# Side-chain changes at a nanobody interface with a Kytococcus dehydrogenase

The surface covered by the binder was made up mostly of helices and loops, where exposed aromatic and aliphatic side chains lay among several arginines. It belonged to 3-hydroxyacyl-CoA dehydrogenase from Kytococcus, of which the sequence used may represent a single domain.

Target sequence: MRAQQGAAEIGFFDRQPTSTADLSPALPWAAHLSRSIIEVMEGSRDPQQLTRWVAPDILTRLARRNALSRRFGTATGATGVRTVRACHVRDGIVEVTAVVVIRNQVRALALRLEGLDGRWLLTVLEVG

Starting binder, a 112-residue nanobody: EVQLVESGGGLVQAGGSLRLSCVASGITIEDDPMAWYRQPPGNERDWVATIFGEYPDYADSVKGRFTVSRDNAKNTLYLQMNSLEPEDTATYYCWDMDNNIWGQGTLVTVSS

Here is the predicted structure of the unmutated complex.
Amino acid sequence: MRAQQGAAEIGFFDRQPTSTADLSPALPWAAHLSRSIIEVMEGSRDPQQLTRWVAPDILTRLARRNALSRRFGTATGATGVRTVRACHVRDGIVEVTAVVVIRNQVRALALRLEGLDGRWLLTVLEVG
Amino acid sequence: EVQLVESGGGLVQAGGSLRLSCVASGITIEDDPMAWYRQPPGNERDWVATIFGEYPDYADSVKGRFTVSRDNAKNTLYLQMNSLEPEDTATYYCWDMDNNIWGQGTLVTVSS
Repeated sequence: MRAQQGAAEIGFFDRQPTSTADLSPALPWAAHLSRSIIEVMEGSRDPQQLTRWVAPDILTRLARRNALSRRFGTATGATGVRTVRACHVRDGIVEVTAVVVIRNQVRALALRLEGLDGRWLLTVLEVG
Repeated sequence: EVQLVESGGGLVQAGGSLRLSCVASGITIEDDPMAWYRQPPGNERDWVATIFGEYPDYADSVKGRFTVSRDNAKNTLYLQMNSLEPEDTATYYCWDMDNNIWGQGTLVTVSS
């Protein structure tokens, strides 16, 4: 009998990690996501566009930063991604370091991407 | 059954224009981050342009000359390429970044 009738099978049918092989190439994906994140942080991108790829608690933090930038931010300045490095920690988990510029300030991003239900999901974001 | 098909490539003189199309079937691309990449002969694929929501973004080398757009009614991504230079010679690929689907590519050759 399949364990679909037993409690022991509940974890098997929960959301599943997605193998790296079944996901977009991590490095180009991380570069695009990093760019989208810094655009949100500087106020030029709607944070709701990231809903599919960013964990809810991080999206909330980004939305708050976005609102502050839009309220106080009329200053222009270079914004962009300088470098991105990816380290495949294990199947379906990538840690990313990006050097970015936000309104002429050089910052570091640290990201953790986890494959979940067919997508890279941002589960950790640290801004240095 | 699920695929992206590029078209519109060809041979063009420097200074000329081409419009590439990427037609999606088996999926809807309306809300997906979509990108154009190109692979010059003997080189790695290089990013060209992305459209994500309403916001296009471009590599510095093509900014001001190329325009990415999308027609959701036709489920089609476009790349308008103006002021073409020999350095733009490459196979151009479209990419649905969320579904991780690439097209087969369309060759653009720019002669001087």

All structures and outcomes described here were computed from models of the interface, and none was measured. Residues were numbered sequentially along each chain, without an antibody numbering scheme. Each variant was made from the working design, the best found up to that point, and compared with it.

## 1. Valine at position 97

The first variant carried valine in place of Met97, a CDR3 residue that lay against the target's Trp29 and His32 and formed a backbone hydrogen bond to its Ser24. Predicted binding was far weaker than in the working design. No reliable complex emerged, but a short, branched side chain may have been unable to reach the two rings.

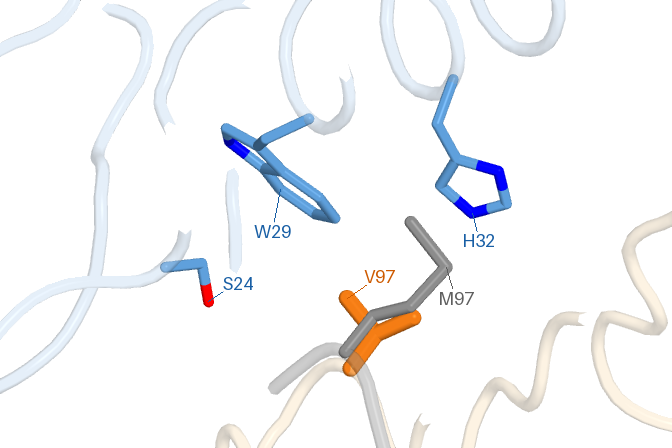
Valine in place of Met97 near the target's Ser24, Trp29 and His32, with the old side chain gray, the new one orange and target residues blue. These views use one predicted model apiece and draw its polar contacts as dashes; the description keeps to bonds found in a majority of the models.

## 2. Methionine at position 52

Methionine was introduced in place of Phe52 in CDR2, whose ring touched the target's Arg45, Gln49, Leu50 and Trp53. With this mutation, the modelled binder plausibly bound about as well as before, and the working design was retained. Methionine kept a backbone hydrogen bond to Arg45 but packed only against Trp53. The binder's Asp57 also switched its salt bridge from the target's Arg35 to Arg45, so small adjustments may have offset the lost packing.

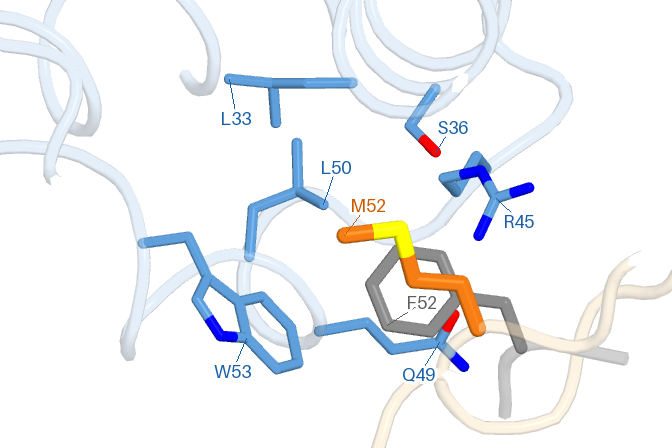
Methionine in place of Phe52, with the target's Arg45, Gln49, Leu50 and Trp53.

## 3. Histidine at position 98

This variant had histidine in place of Asp98, which formed salt bridges from CDR3 to the target's Arg52 and Arg119 and a hydrogen bond to its Trp53. It was expected to bind far less avidly than the working design. Its placement was uncertain, although losing a negative charge beside two arginines offered a likely explanation.

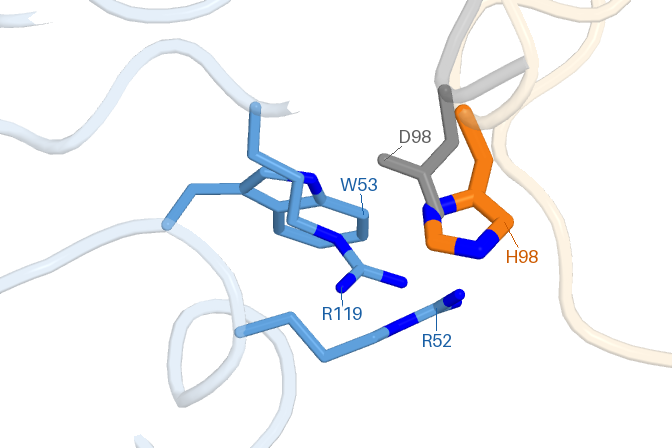
Histidine in place of Asp98, laid onto the earlier pose beside the target's Arg52, Trp53 and Arg119.

## 4. Tyrosine at position 32

Tyrosine was placed in CDR1 in place of Asp32, the partner in a salt bridge with the target's Arg52. Predicted affinity came out ahead, and this variant became the working design. Tyrosine hydrogen-bonded to Arg52 and lay against both that residue and the target's Trp53. Aromatic rings pair well with arginine and tryptophan, which may have outweighed the loss of the salt bridges from both Asp32 and the binder's Asp98 to Arg52.

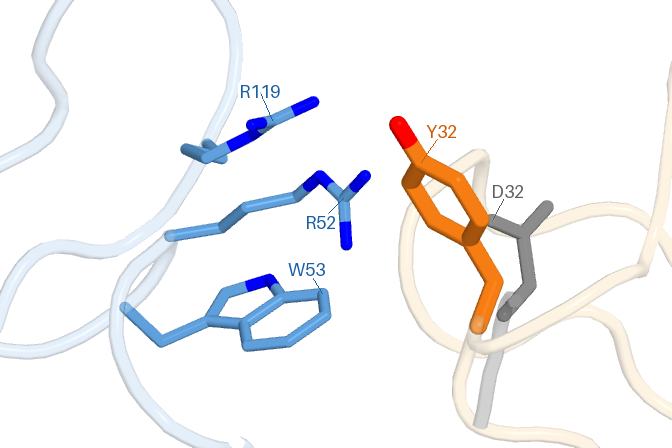
Tyrosine in place of Asp32, with the target's Arg52, Trp53 and Arg119.

## 5. Tryptophan at position 52

The next mutation put tryptophan in place of Phe52, which now rested on the target's Gln49, Leu50 and Trp53. Against the working design, the variant was predicted to bind better, and it was carried forward. Tryptophan kept the target's Leu50 and Trp53 and the backbone bond to Arg45, while reaching across to Trp29, His32, Leu33 and Ser36. The larger ring apparently filled more of the space between the target's helices.

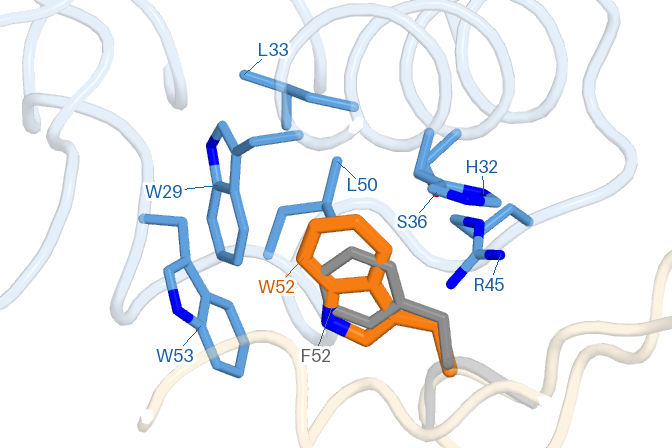
Tryptophan in place of Phe52, among the target's Trp29, His32, Leu33, Ser36, Leu50 and Trp53.

## 6. Glutamine at 53 and arginine at 57

This variant combined glutamine in place of Gly53 with arginine in place of Asp57, both in CDR2. The glycine had only grazed the target's Gln49, while the aspartate paired with its Arg35 and lay near the like-charged Glu39. Computed binding was far weaker, and no dependable pose was found. Repulsion from Arg35 or loss of glycine's backbone freedom could have been responsible.

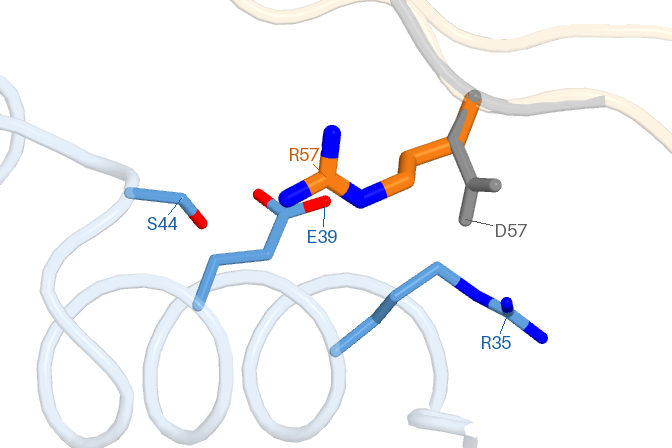
Arginine in place of Asp57, laid onto the earlier pose near the target's Arg35, Glu39 and Ser44.

## 7. Isoleucine at 32 and serine at 97

Isoleucine in place of Tyr32 was paired with serine in place of Met97. The old residues had covered the target's Arg52 and Trp53, and its Trp29 and His32, respectively. With both mutations, the modelled binder plausibly bound much worse. Isoleucine scarcely reached its neighbours, and serine kept the target's Ser24 and Trp29 but lost His32. Two patches had thinned at once, leaving the share of each unresolved.

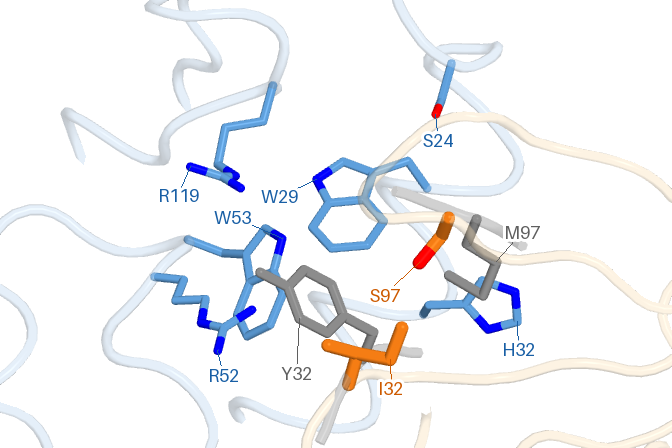
Isoleucine in place of Tyr32 and serine in place of Met97, with the target's Trp29, His32, Arg52 and Trp53.

## 8. Histidine at position 97

Histidine was tried in place of Met97, the side chain resting on the target's Trp29 and His32. The variant was expected to bind far less avidly than the working design. It could not be positioned with confidence, but a rigid, polar ring was probably a poor substitute for a flexible, nonpolar chain.

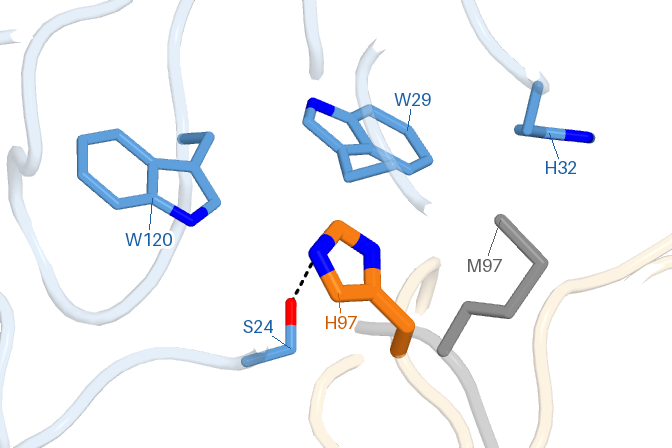
Histidine in place of Met97, with the target's Ser24, Trp29 and His32.

## 9. Phenylalanine at position 32

Phenylalanine in place of Tyr32 removed the hydroxyl from a residue that hydrogen-bonded to the target's Arg52 and packed there and on Trp53. Predicted affinity came out about even, and tyrosine stayed. Phenylalanine preserved both packing contacts without the hydrogen bond, suggesting that this bond contributed little.

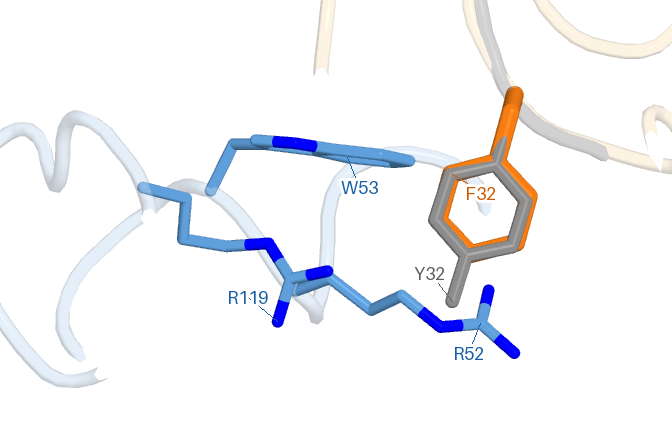
Phenylalanine in place of Tyr32, with the target's Arg52, Trp53 and Arg119.

## 10. Arginine at position 32

Arginine was then put in place of Tyr32, whose ring lay on the target's Arg52 and Trp53. Against the working design, this variant was predicted to bind worse. The new side chain lost that packing and brought a positive charge close to the target's Arg52 and Arg119, which probably repelled it.

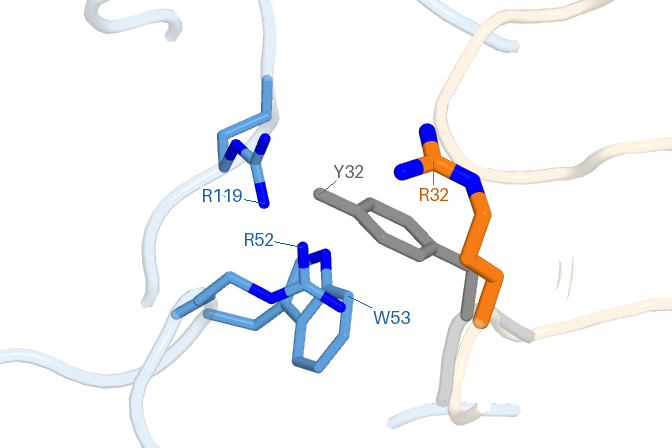
Arginine in place of Tyr32, with the target's Arg52, Trp53 and Arg119.

## 11. Serine at position 98

This variant carried serine in place of Asp98, which hydrogen-bonded to the target's Trp53 and formed a salt bridge with its Arg119. Computed binding was far weaker than in the working design. Serine touched the target's Trp29 and Trp53 but made neither polar interaction, and the binder's Tyr32 lost its hydrogen bond to Arg52. Together with the histidine result, this pointed to a need for the carboxylate.

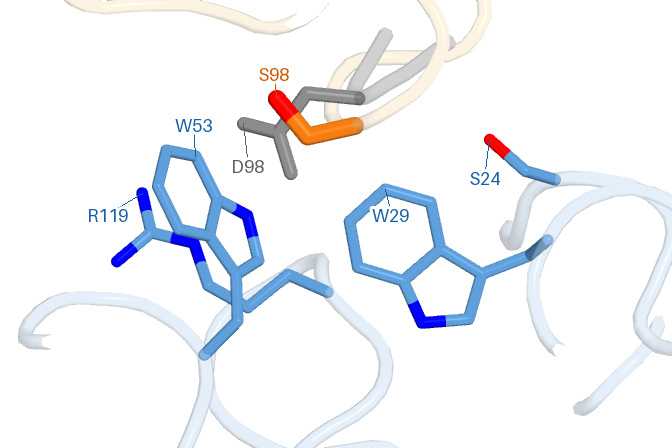
Serine in place of Asp98, with the target's Trp29, Trp53 and Arg119.

## 12. Glutamine at position 52

Glutamine was introduced in place of Trp52, which spanned the target's surface from Trp29 and Leu33 to Leu50 and Trp53. The modelled binder plausibly bound about equally well, and tryptophan was retained. Glutamine gave up most of that packing but hydrogen-bonded to the target's His32 and the backbone of Gln49, while neighbouring contacts shifted. Polar bonds apparently could substitute for bulk here.

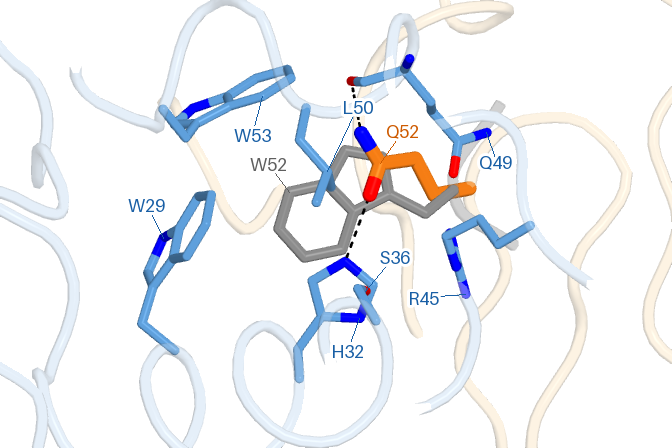
Glutamine in place of Trp52, with the target's Trp29, His32, Gln49, Leu50 and Trp53.

## 13. Phenylalanine at position 55

Phenylalanine was tried in place of Tyr55, a CDR2 residue that touched the target's Arg45 and Gln49 and hydrogen-bonded to the backbone of its Asp46. The variant was expected to bind less avidly than the working design. The ring settled against the target's Ser44 and Arg45 with no hydrogen bond. Unlike at binder position 32, the hydroxyl seemed to matter, probably because it secured the ring to the target's loop.

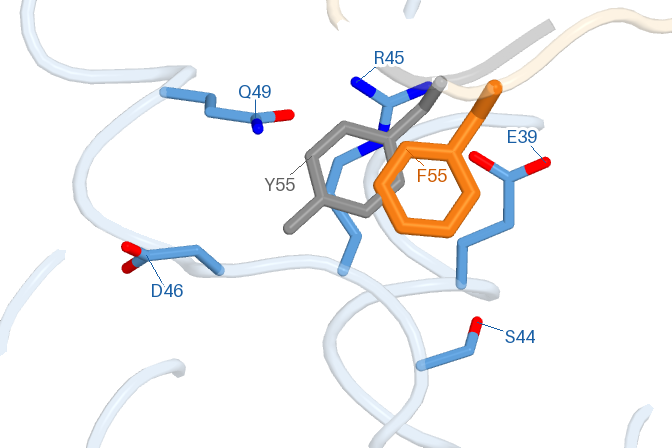
Phenylalanine in place of Tyr55, with the target's Ser44, Arg45, Asp46 and Gln49.

## 14. Leucine at 32 and glutamine at 95

Leucine in place of Tyr32 was combined with glutamine in place of Trp95. The tyrosine had engaged the target's Arg52 and Trp53, and the CDR3 tryptophan had rested on its Pro28. Predicted affinity came out far behind. Leucine retained only Trp53, while glutamine merely brushed the target's Ser24 and Pro25. Removing either ring could have contributed to the decline.

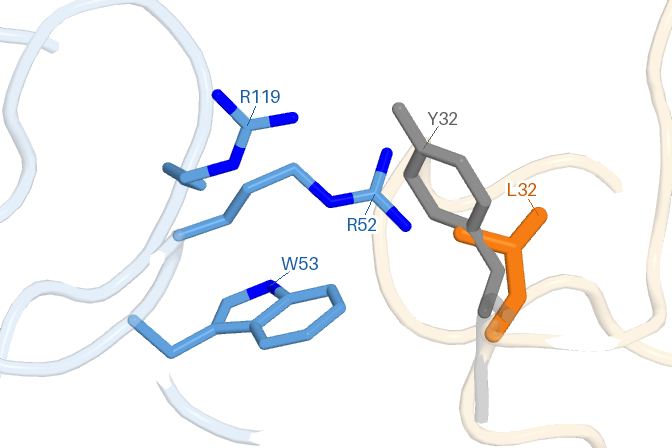
Leucine in place of Tyr32, with the target's Arg52, Trp53 and Arg119.

## 15. Histidine at position 32

This variant had histidine in place of Tyr32, the ring contacting the target's Arg52 and Trp53. It was predicted to bind about as well as the working design, which remained unchanged. Histidine made no persistent contact, but the binder's Asp31 gained a salt bridge to Arg52, and its Asn100 bonded to the backbone of the target's Leu23. These gains may have compensated, so ring packing at position 32 appeared dispensable.

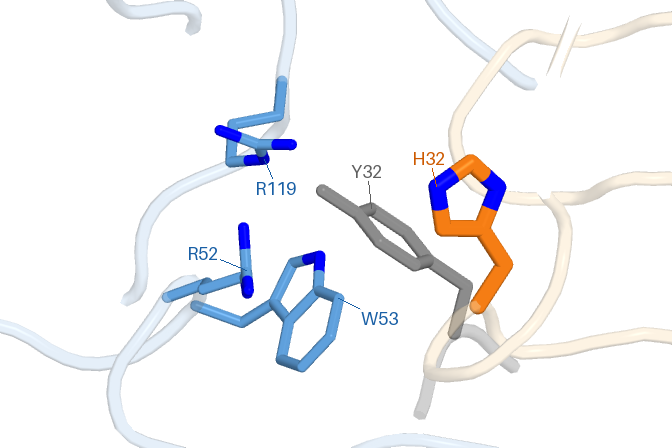
Histidine in place of Tyr32, with the target's Arg52, Trp53 and Arg119.

## 16. Serine at position 97

Serine in place of Met97 was now tested alone, shortening the side chain that covered the target's Trp29 and His32. Computed binding was far weaker, and the model yielded no trustworthy arrangement. This mutation was therefore sufficient for a loss like that in variant 7, consistent with a need for methionine's nonpolar reach.

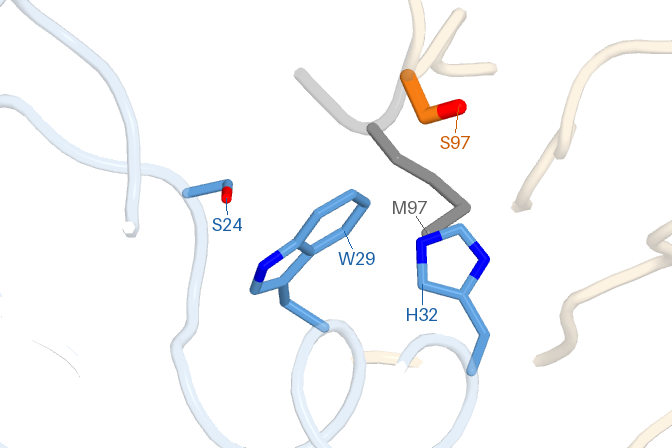
Serine in place of Met97, with the target's Ser24, Trp29 and His32.

## 17. Phenylalanine at 52 and threonine at 55

This variant joined phenylalanine in place of Trp52 with threonine in place of Tyr55. The tryptophan had bridged the target's helices, and the tyrosine had contacted its Arg45, Asp46 and Gln49. The modelled binder plausibly bound much worse. Phenylalanine packed only on the target's Leu50 and Trp53, and threonine hardly reached Glu39 and Arg45. The first mutation undid an earlier gain, but the cost of the second could not be separated.

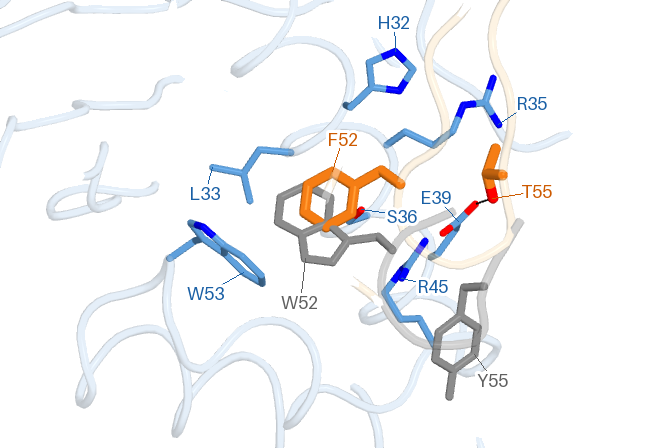
Phenylalanine in place of Trp52 and threonine in place of Tyr55, with the target's His32, Leu33, Glu39, Arg45 and Trp53.

## 18. Proline at position 100

Proline was put in place of Asn100, a CDR3 residue lying against the target's Ser24. The variant was expected to bind far less avidly than the working design. Proline touched the target's Leu23 instead, while the binder's Tyr55 and Asp57 lost contacts with Asp46 and Arg35. The local change explained little, although proline's constrained backbone may have shifted the wider fit.

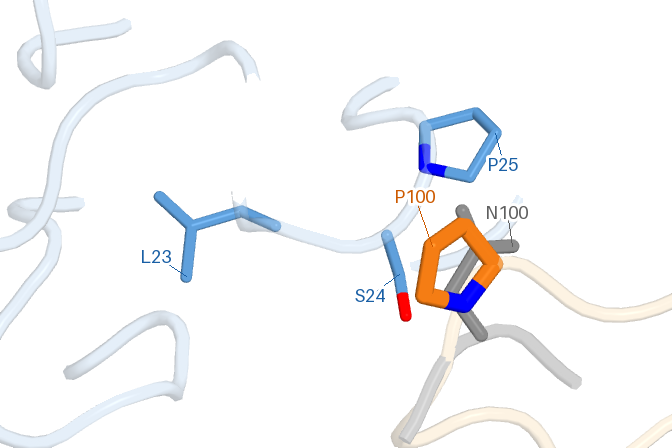
Proline in place of Asn100, with the target's Leu23, Ser24 and Pro25.

## 19. Aspartate at 32 and histidine at 55

Aspartate in place of Tyr32 was combined with histidine in place of Tyr55. The first tyrosine had engaged the target's Arg52 and Trp53, and the second its Arg45, Asp46 and Gln49. Predicted affinity came out ahead, and the pair was adopted.

Aspartate restored the salt bridge to Arg52. Histidine packed against the target's Glu39 and Arg45 and hydrogen-bonded to Arg45 and the backbone of Ser44. The binder's Trp52 also gained a bond to the Gln49 backbone, and its Asp57 moved its salt bridge from Arg35 to Arg45. A richer polar network around this loop was a plausible cause, though neither mutation was tested alone in this working design.

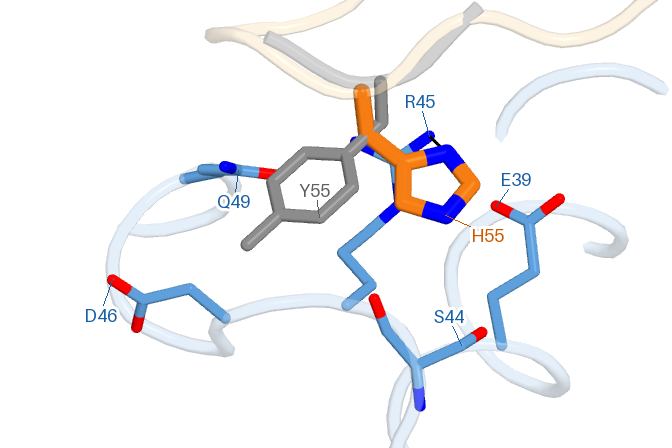
Histidine in place of Tyr55, with the target's Glu39, Ser44, Arg45, Asp46 and Gln49.

## The resulting design and the preferences of the target

Variant 19 was the best design overall, with a confidently modelled interface and far better predicted binding than the start. Since position 32 had returned to aspartate, it differed only by tryptophan in place of Phe52 and histidine in place of Tyr55.

Final sequence: EVQLVESGGGLVQAGGSLRLSCVASGITIEDDPMAWYRQPPGNERDWVATIWGEHPDYADSVKGRFTVSRDNAKNTLYLQMNSLEPEDTATYYCWDMDNNIWGQGTLVTVSS

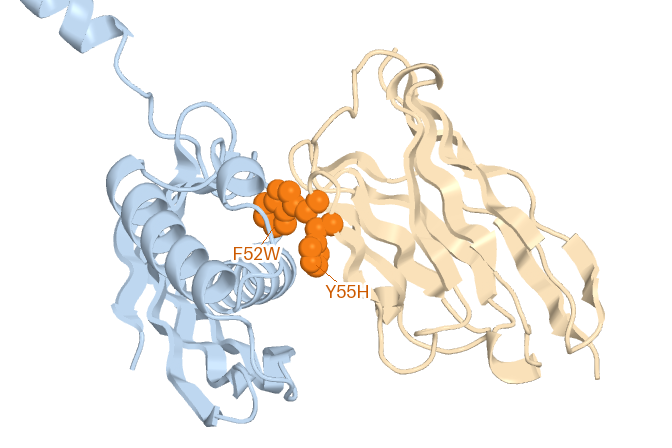
The whole final complex, with the target pale blue, the binder pale orange and the side chains that differ from the start as orange spheres.

The predictions favored keeping two CDR3 anchors: the long, nonpolar Met97 against the target's Trp29 and His32, and the acidic Asp98 beside its Trp53 and Arg119. In CDR2, they favored tryptophan at position 52 to span the helices, with hydrogen-bonding glutamine a comparable alternative. At position 55 they favored a ring able to hydrogen-bond to the loop around the target's Arg45. Binder position 32 was more permissive, accommodating aspartate or an aromatic residue.

The predictions argued against valine, serine or histidine at binder position 97, loss of the charge at 98, arginine at 32, phenylalanine at 55 and proline at 100. They also supported retaining Gly53, Asp57 and Trp95, though more tentatively, because these were only ever changed in paired mutations.